# Minibinder substitutions against a rhodanese domain-containing protein

The target is a rhodanese domain-containing protein from Oceanospirillum multiglobuliferum.

Target sequence: MSDQQLLSDESLFNHAGYRIKNYRAPVPSIAPYATTLSTAELQQAIKEDEVLLIDVLPTPFRAGKFIDTADHKNIPNSNWLPNTGKGVLDPFTSAYFAKKLHELTAGNRQHKLVFYCKTDCWMSWNACRRAAEEGYQNILWYSEGIDGWQKAGLPLVSAQSIQP

Starting binder sequence: DKIKEEAEFFADHFYRTIVDFVFEKLKKKGLDTPKNLKKVKKAAKKFLKPMKKFIKKNPNATFDDFLEFLAKFTDEHEDKILKLAKKFQ

Folding the sequences together gives this model.
């Protein structure tokens, strides 16, 4: 299915172009304002560049904190910002995303940001657009996500969310 | 001042976030009309004004100070934001 066909059902997106339904479905080849990385290209970027790895997979939020599930693993040295890949963020999660990215980048809007979730997962696709709308200019999308990393035989570690 | 410009950009961005959040709740109820969008935009301005006032009254605030204000403001007003959709029929 072409990228154009994957984007054609307007009911799956809001008027700002964010995916709002069926987050686990085939994704296009590119995300807005981002460069798509293969697993090999991501490995190279980690070795040669200062990149921030941002895992946007969701987890429950209760009593002011994220509940880290025991089974969640991600790429070593990732920054897990849960629930920030939804198409429409509640205002608290929106402020959380903006604040944590600013802290992680020390305000440098040119810092390389790699957003990922899983294979066939639109949440990292959304996060790329969101970061661009917040002024970040060096956005990379790892579309294969955790599944692609694992398929390549690369290690995963227990994930820890960044609390508010 | 670049810090002031950045803070005003985020205040407008956050205002749009509030509008979109409330309008999506209306959309789930079938109340997503152009008339209701105008009402949501108008009602949400009461959250934009304090953010812009903070920027104006705190010329020495850093962008970190603004983001901390934004997080605190959001937390204090969460219930009011969530209830905006109830006022539109």
């Amino acid at each position: 299915m072409s990228d154009q066909q994957l984007l054609s059902d307007e009911s799956l997106f809001n008027h700002a172009g964010y995916r709002i339904k069926n987050y686990r479905a085939p994704v296009p080849s590119i995300a807005p304002y981002a460069t798509t990385l293969s697993t090999a290209e991501l490995q190279q970027a980690i070795k040669e560049d200062e990149v921030l790895l941002i895992d946007v997979l969701p987890t429950p939020f209760r009593a002011g904190k994220f509940i880290d599930t025991a089974d969640h693993k991600n790429i070593p040295n990732s920054n897990w910002l849960p629930n920030t890949g939804k198409g429409v963020l509640d205002p608290f999660t929106s402020a959380y995303f903006a604040k944590k990215l600013h802290e992680l980048t020390a305000g440098n809007r040119q810092h390389k940001l790699v957003f990922y979730c899983k294979t066939d997962c639109w949440m990292s696709w959304n996060a790329c657009r969101r970061a661009a709308e917040e002024g970040y200019q060096n956005i990379l999308w790892y579309s294969e996500g955790i599944d692609g990393w694992q398929k390549a035989g690369l290690p995963l570690v227990s994930a820890q969310s960044i609390q508010p | 001042d670049k810090i002031k410009e950045e803070a005003e950009f985020f205040a407008d961005h956050f205002y749009r976030t509030i509008v979109d959040f409330v309008f999506e709740k209306l959309k789930k109820k079938g109340l997503d009309t152009p008339k209701n969008l105008k009402k949501v935009k108008k009602a949400a301005k009461k959250f934009l004004k304090p953010m812009k006032k903070f920027i104006k009254k705190n010329p020495n605030a850093t962008f970190d100070d603004f983001l901390e204000f934004l997080a605190k403001f959001t937390d204090e007003h969460e219930d009011k934001i969530l209830k905006l959709a109830k006022k539109f029929q």

All structures and effects described here are computed predictions, not measurements, and real binding may differ.

## Glu6→Asp

The starting design is the first reference, meaning the best design so far. It has no reliable placement on the target, so binder Glu6, in helix 1, has no assignable contacts. Shortening it to Asp seems to hurt predicted binding, and Glu6 stays. The mutant is also unplaced, leaving no contacts to explain the result, though aspartate's lower helix propensity may contribute.

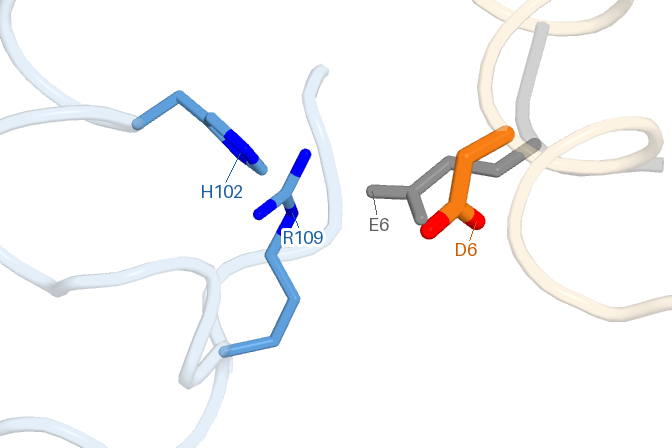
Glu6→Asp, with the old side chain in gray, the new one in orange, and target His102 and Arg109 in blue. Here and below, any dashes link polar atoms that lie close in one sampled model; some don't hold up in repeat predictions, and the text doesn't count them.

## His13→Phe/Phe63→Tyr

Neither binder His13, in helix 1, nor Phe63, in helix 3, has a defined partner in the reference. For this mutant, we'd expect weaker binding, so both substitutions are dropped. The binder still settles nowhere in particular, and the two effects cannot be separated.

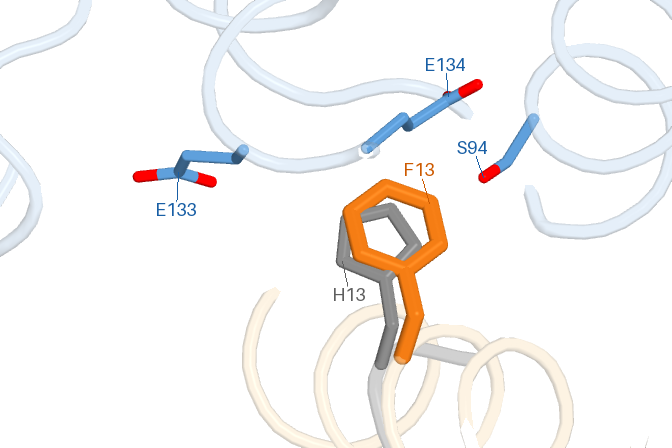
His13→Phe, shown with target Ser94, Glu133 and Glu134.

## Lys27→Glu/Thr74→Phe

This mutant reverses a charge in binder helix 1 and adds an aromatic ring to helix 3, at positions without assignable contacts. The result is a large gain in predicted binding, and it becomes the reference.

The binder now adopts a defined pose. Its Phe74 rests against target Pro91 and Ala95, while its Glu27 only grazes target Ile20. Covering that nonpolar helical patch with a ring is a plausible source of the gain, although neither substitution is tested alone.

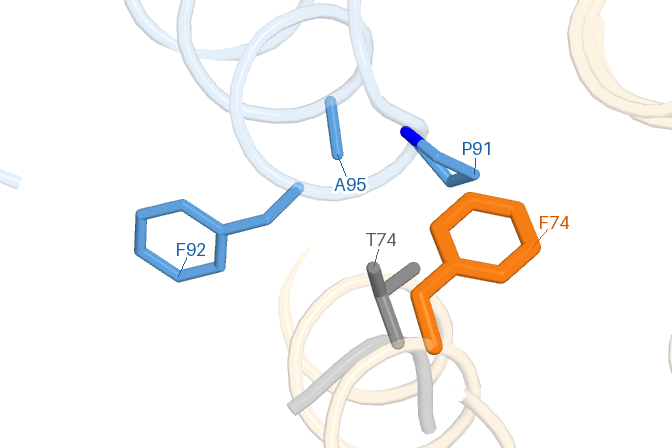
Thr74→Phe, shown with target Pro91, Phe92 and Ala95.

## Phe10→Val

Binder Phe10, in helix 1, lies against target Ala98, Arg109 and Glu134. Valine seems to hurt modelled binding badly and is not kept. The mutant has no dependable pose. A short, branched side chain probably cannot span the surface the ring covers, and it also suits a helix less well.

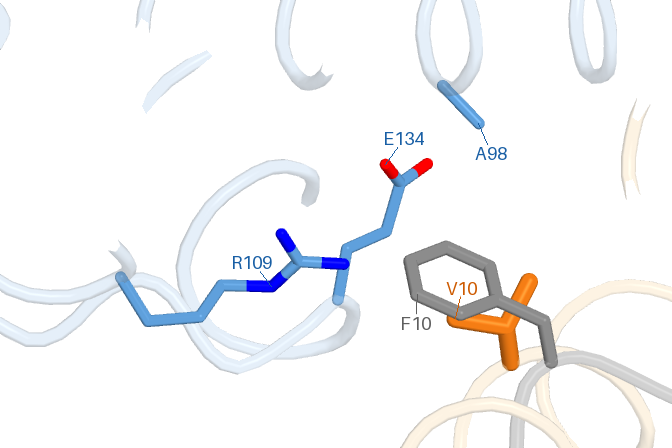
Phe10→Val, shown with target Ala98, Arg109 and Glu134.

## Phe23→Trp

Binder Phe23, in helix 1, only brushes target His15. With tryptophan here, we'd expect binding to be far weaker than the reference's, so Phe23 stays. The placement becomes uncertain. So marginal a contact does not explain the loss; perhaps the larger ring fits poorly within the binder itself.

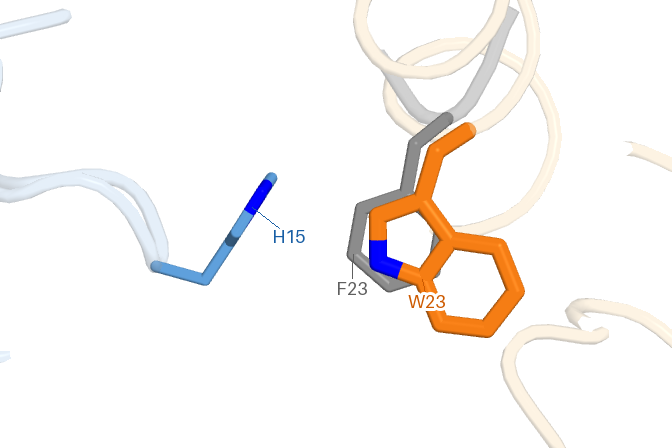
Phe23→Trp, shown with target His15.

## Glu6→Gln/Thr17→Ala

In binder helix 1, Glu6 forms a salt bridge with target Arg109, and Thr17 touches and hydrogen-bonds to target Ser94. Computed binding shows a large loss, and the pair is discarded. No clear pose remains. Alanine cannot supply threonine's hydrogen bond, which may be the cost, but glutamine removes a charge at the same time.

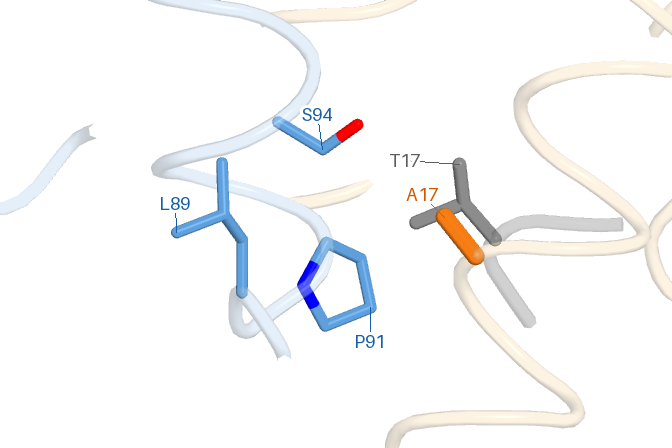
Thr17→Ala, shown with target Leu89, Pro91 and Ser94.

## Leu67→Asp

Binder Leu67, in helix 3, sits against target Lys99 and His102. Aspartate seems to hurt predicted binding severely, so leucine stays. The model can no longer place the binder with confidence. Although a nearby lysine might appear to invite an acid, this position probably needs nonpolar contact with the lysine's carbon chain and the histidine ring. Burying a carboxylate there would be costly.

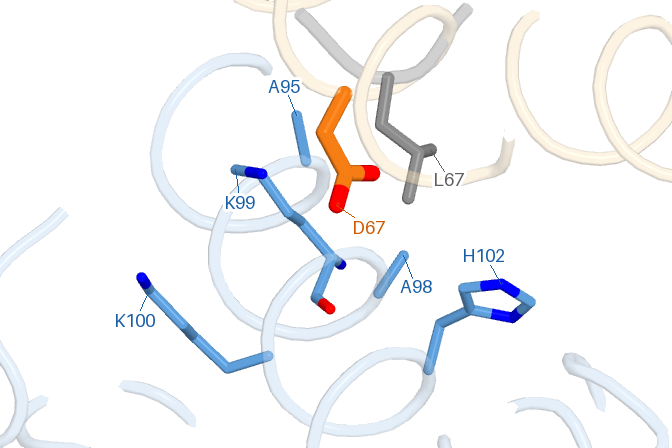
Leu67→Asp, overlaid on the reference pose, with target Ala95, Ala98, Lys99, Lys100 and His102.

## Asp20→Tyr

Binder Asp20, in helix 1, hydrogen-bonds to His15 in a target loop. For the tyrosine mutant, we'd expect much weaker binding, and the reference stands. No trustworthy pose emerges. The long aromatic side chain likely cannot reproduce the short polar link and may crowd the loop.

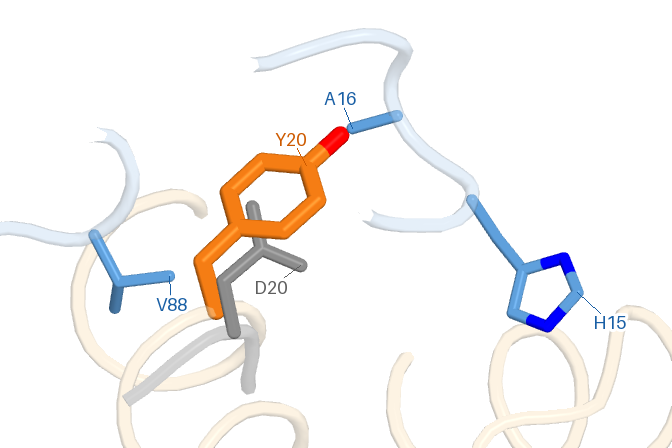
Asp20→Tyr, shown with target His15, Ala16 and Val88.

## Asp75→Tyr

Binder Asp75, in helix 3, makes no consistent contact with the target. Replacing it with tyrosine gives a large gain in predicted binding, and this mutant becomes the reference.

Binder Tyr75 meets target Phe92, and the neighbouring binder Phe74 now reaches that ring too. The likely benefit is an aromatic cluster around Phe92, replacing an acid that had no partner on the target.

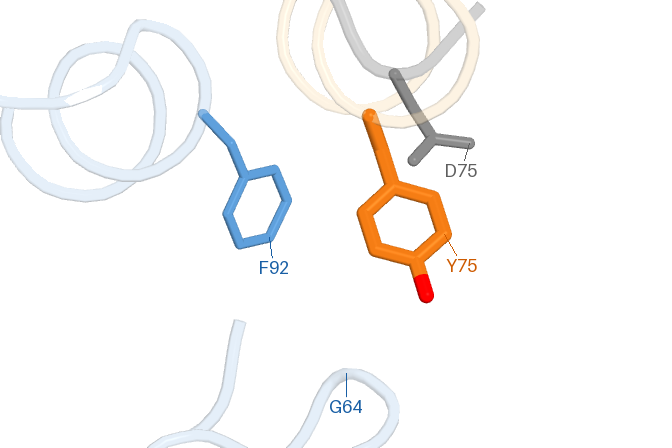
Asp75→Tyr, shown with target Gly64 and Phe92.

## Glu6→Asn

Binder Glu6 still pairs with target Arg109 in the new reference. Asparagine seems to hurt computed binding greatly and is dropped. Asn6 finds no lasting partner on the target. The salt bridge is gone, but that need not be the cause: asparagine is also a poor helix former and may unsettle helix 1.

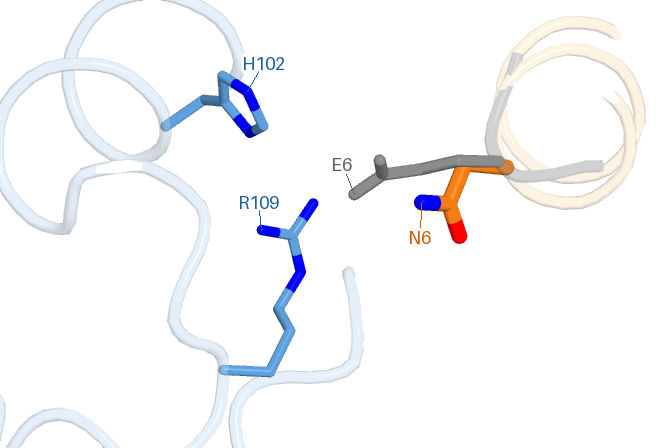
Glu6→Asn, shown with target His102 and Arg109.

## Phe21→Leu/Phe74→Tyr

Binder Phe21, in helix 1, covers target Asp90 and Pro91, while binder Phe74 covers target Pro91, Phe92 and Ala95. We'd expect this mutant to bind far more weakly, so both phenylalanines stay. Its pose is unresolved. Leucine offers less flat surface, and tyrosine may push a hydroxyl into a nonpolar patch; either could be responsible.

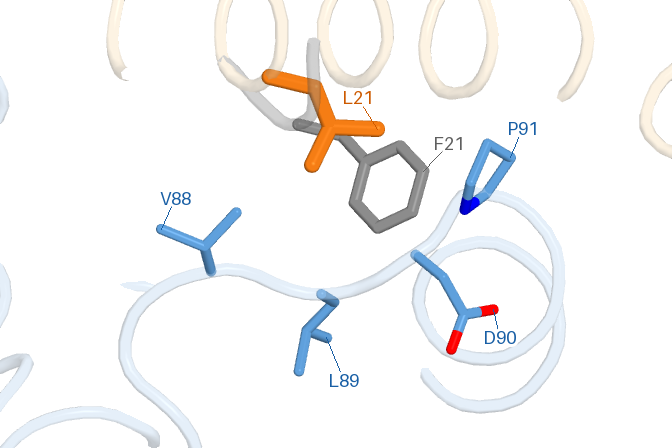
Phe21→Leu, shown with target Val88, Leu89, Asp90 and Pro91.

## Phe74→Lys/Ile81→Leu

In binder helix 3, Phe74 and Ile81 both touch target Pro91, with the ring also reaching target Phe92 and Ala95. Modelled binding shows a large loss, and neither substitution is kept. The binder lacks a settled placement. A charge on the hydrophobic patch is the likelier cause, though the milder change of shape at position 81 may contribute.

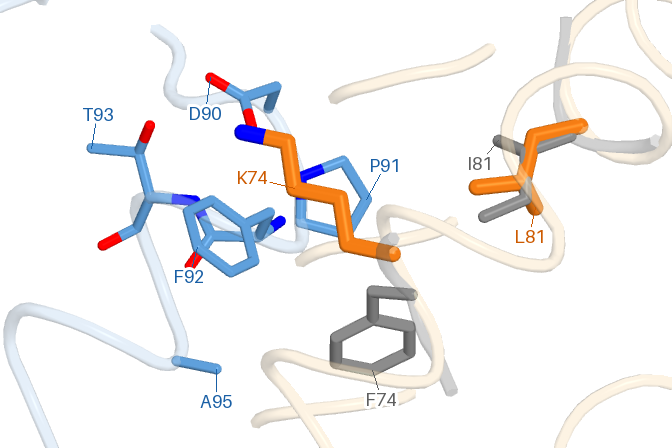
Phe74→Lys/Ile81→Leu, overlaid on the reference pose, with target Asp90, Pro91, Phe92, Thr93 and Ala95.

## Tyr75→Trp

Binder Tyr75 leans on target Phe92. Enlarging it to tryptophan seems not to matter for predicted binding, so tyrosine stays. Trp75 keeps that contact and extends to target loop residues Phe61, Ala63 and Gly64. The wider footprint brings no clear benefit, suggesting that either ring already supplies the useful interaction with Phe92.

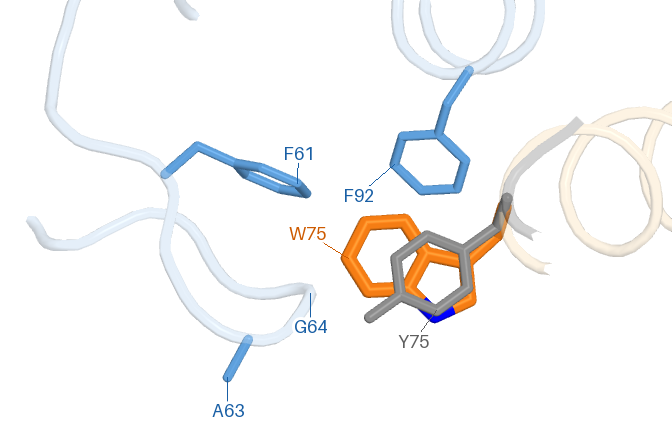
Tyr75→Trp, shown with target Phe61, Ala63, Gly64 and Phe92.

## Glu6→Leu/Phe9→Tyr

In binder helix 1, Glu6 pairs with target Arg109 and Phe9 lies against target Glu134. For this mutant, we'd expect binding far weaker than the reference's, and it is set aside. There is no reliable pose to inspect. Leucine suits helices, so its hydrophobic bulk beside the arginine, or the new hydroxyl at position 9, is a more plausible problem.

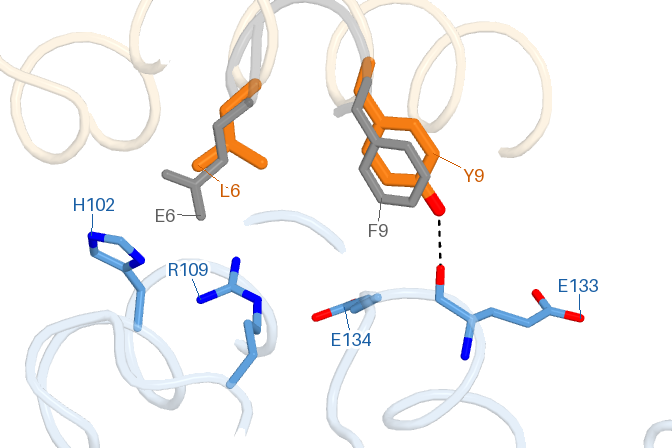
Glu6→Leu/Phe9→Tyr, shown with target His102, Arg109, Glu133 and Glu134.

## Ala71→Met

Binder Ala71, in helix 3, touches target Phe92. With methionine, the result is a gain in predicted binding, and the mutant becomes the reference.

Met71 retains that contact and also reaches target Ala95, Tyr96, Lys99 and Pro164. Elsewhere, binder Asp64 gains a salt bridge with target Lys99. The long, flexible side chain probably fills space that alanine leaves empty and may help seat helix 3.

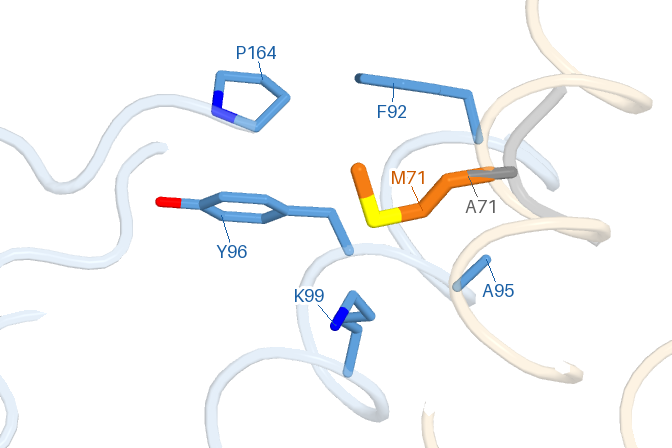
Ala71→Met, shown with target Phe92, Ala95, Tyr96, Lys99 and Pro164.

## Glu6→Ala

Binder Glu6 retains its salt bridge to target Arg109 in this reference. Trimming it to alanine seems to make little difference to modelled binding, and Glu6 stays.

Ala6 makes no persistent target contact, so the bridge appears dispensable here. Alanine favors helices and asparagine does not, which could explain their different outcomes, although they are tested on different references.

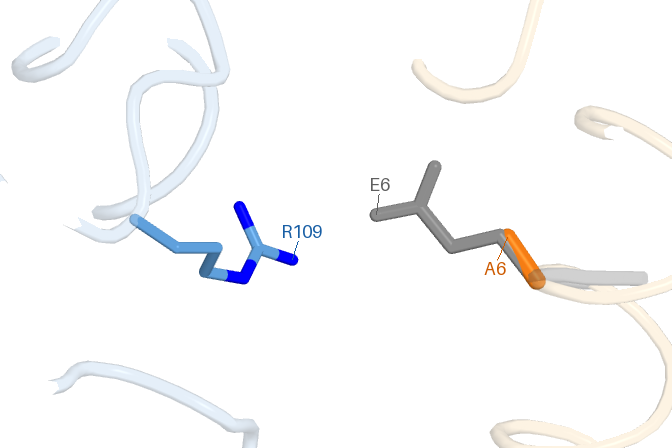
Glu6→Ala, shown with target Arg109.

## Glu24→His/Glu68→Asp

Binder Glu24, in helix 1, touches target Val88. Binder Glu68, in helix 3, lies along target Lys99 and forms a salt bridge with it. We'd expect this mutant to bind on par with the reference, which is retained. His24 still meets the valine, and Asp68 keeps the bridge while losing the packing. Preserving these main interactions may be enough.

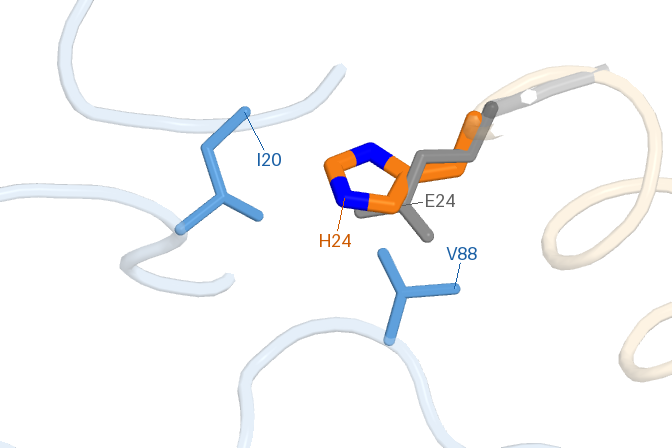
Glu24→His, shown with target Ile20 and Val88.

## Glu6→Asp/Phe74→Ile

Binder Glu6 pairs with target Arg109, and binder Phe74 spans target Pro91, Phe92 and Ala95. Predicted binding shows a large loss, so the reference is unchanged.

Asp6 has no stable partner. Ile74 holds target Pro91 and Phe92 but misses Ala95, and binder Tyr75 loses both its packing against target Gly64 and its hydrogen bond to that residue's backbone. A weakened helix 1 and a disturbed aromatic cluster are both plausible causes.

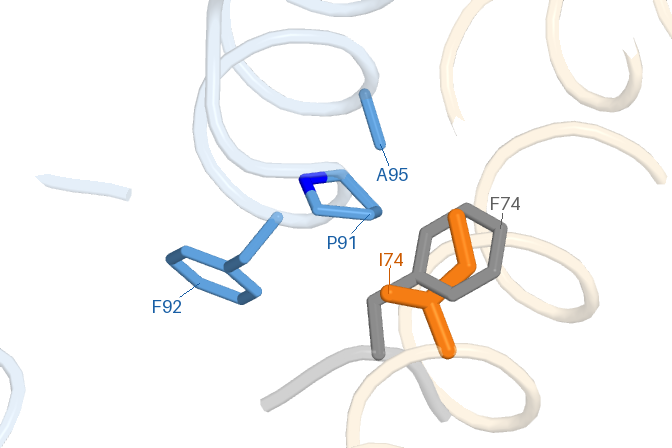
Phe74→Ile, shown with target Pro91, Phe92 and Ala95.

## Lys27→Glu/Ala71→Met/Thr74→Phe/Asp75→Tyr

The best design overall carries these four substitutions. It has a confidently modelled interface and is predicted to bind far better than the starting design.

Final binder sequence: DKIKEEAEFFADHFYRTIVDFVFEKLEKKGLDTPKNLKKVKKAAKKFLKPMKKFIKKNPNATFDDFLEFLMKFFYEHEDKILKLAKKFQ

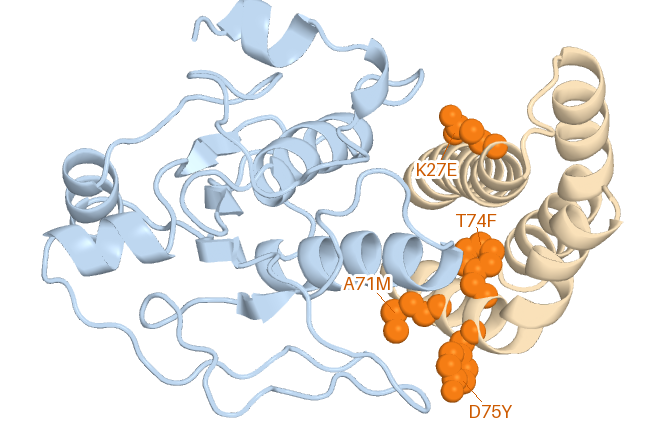
The final complex, with the target in pale blue, the binder in pale orange and side chains that differ from the start as orange spheres.

The predictions favor hydrophobic coverage of the target helix from Pro91 to His102. On binder helix 3, that means leucine at 67, a long nonpolar side chain such as methionine at 71, phenylalanine at 74, and tyrosine or tryptophan at 75. Position 74 is only ever changed alongside another, so its preference is less certain. Binder Phe14, Ile18, Phe21, Phe63 and Ile81 complete this surface, and position 10, against target Glu134, favors phenylalanine over valine.

Around this core, the predictions favor keeping short polar side chains at binder 17 and 20, facing target Ser94 and His15. Acids at binder 64 and 68 pair with target Lys99, with either Glu or Asp apparently serving at 68. Binder position 6 accepts glutamate or alanine, while asparagine, and probably aspartate, are best avoided there. The predictions also disfavor charges within the hydrophobic contact surface and bulkier rings at binder 20 or 23, beside target His15.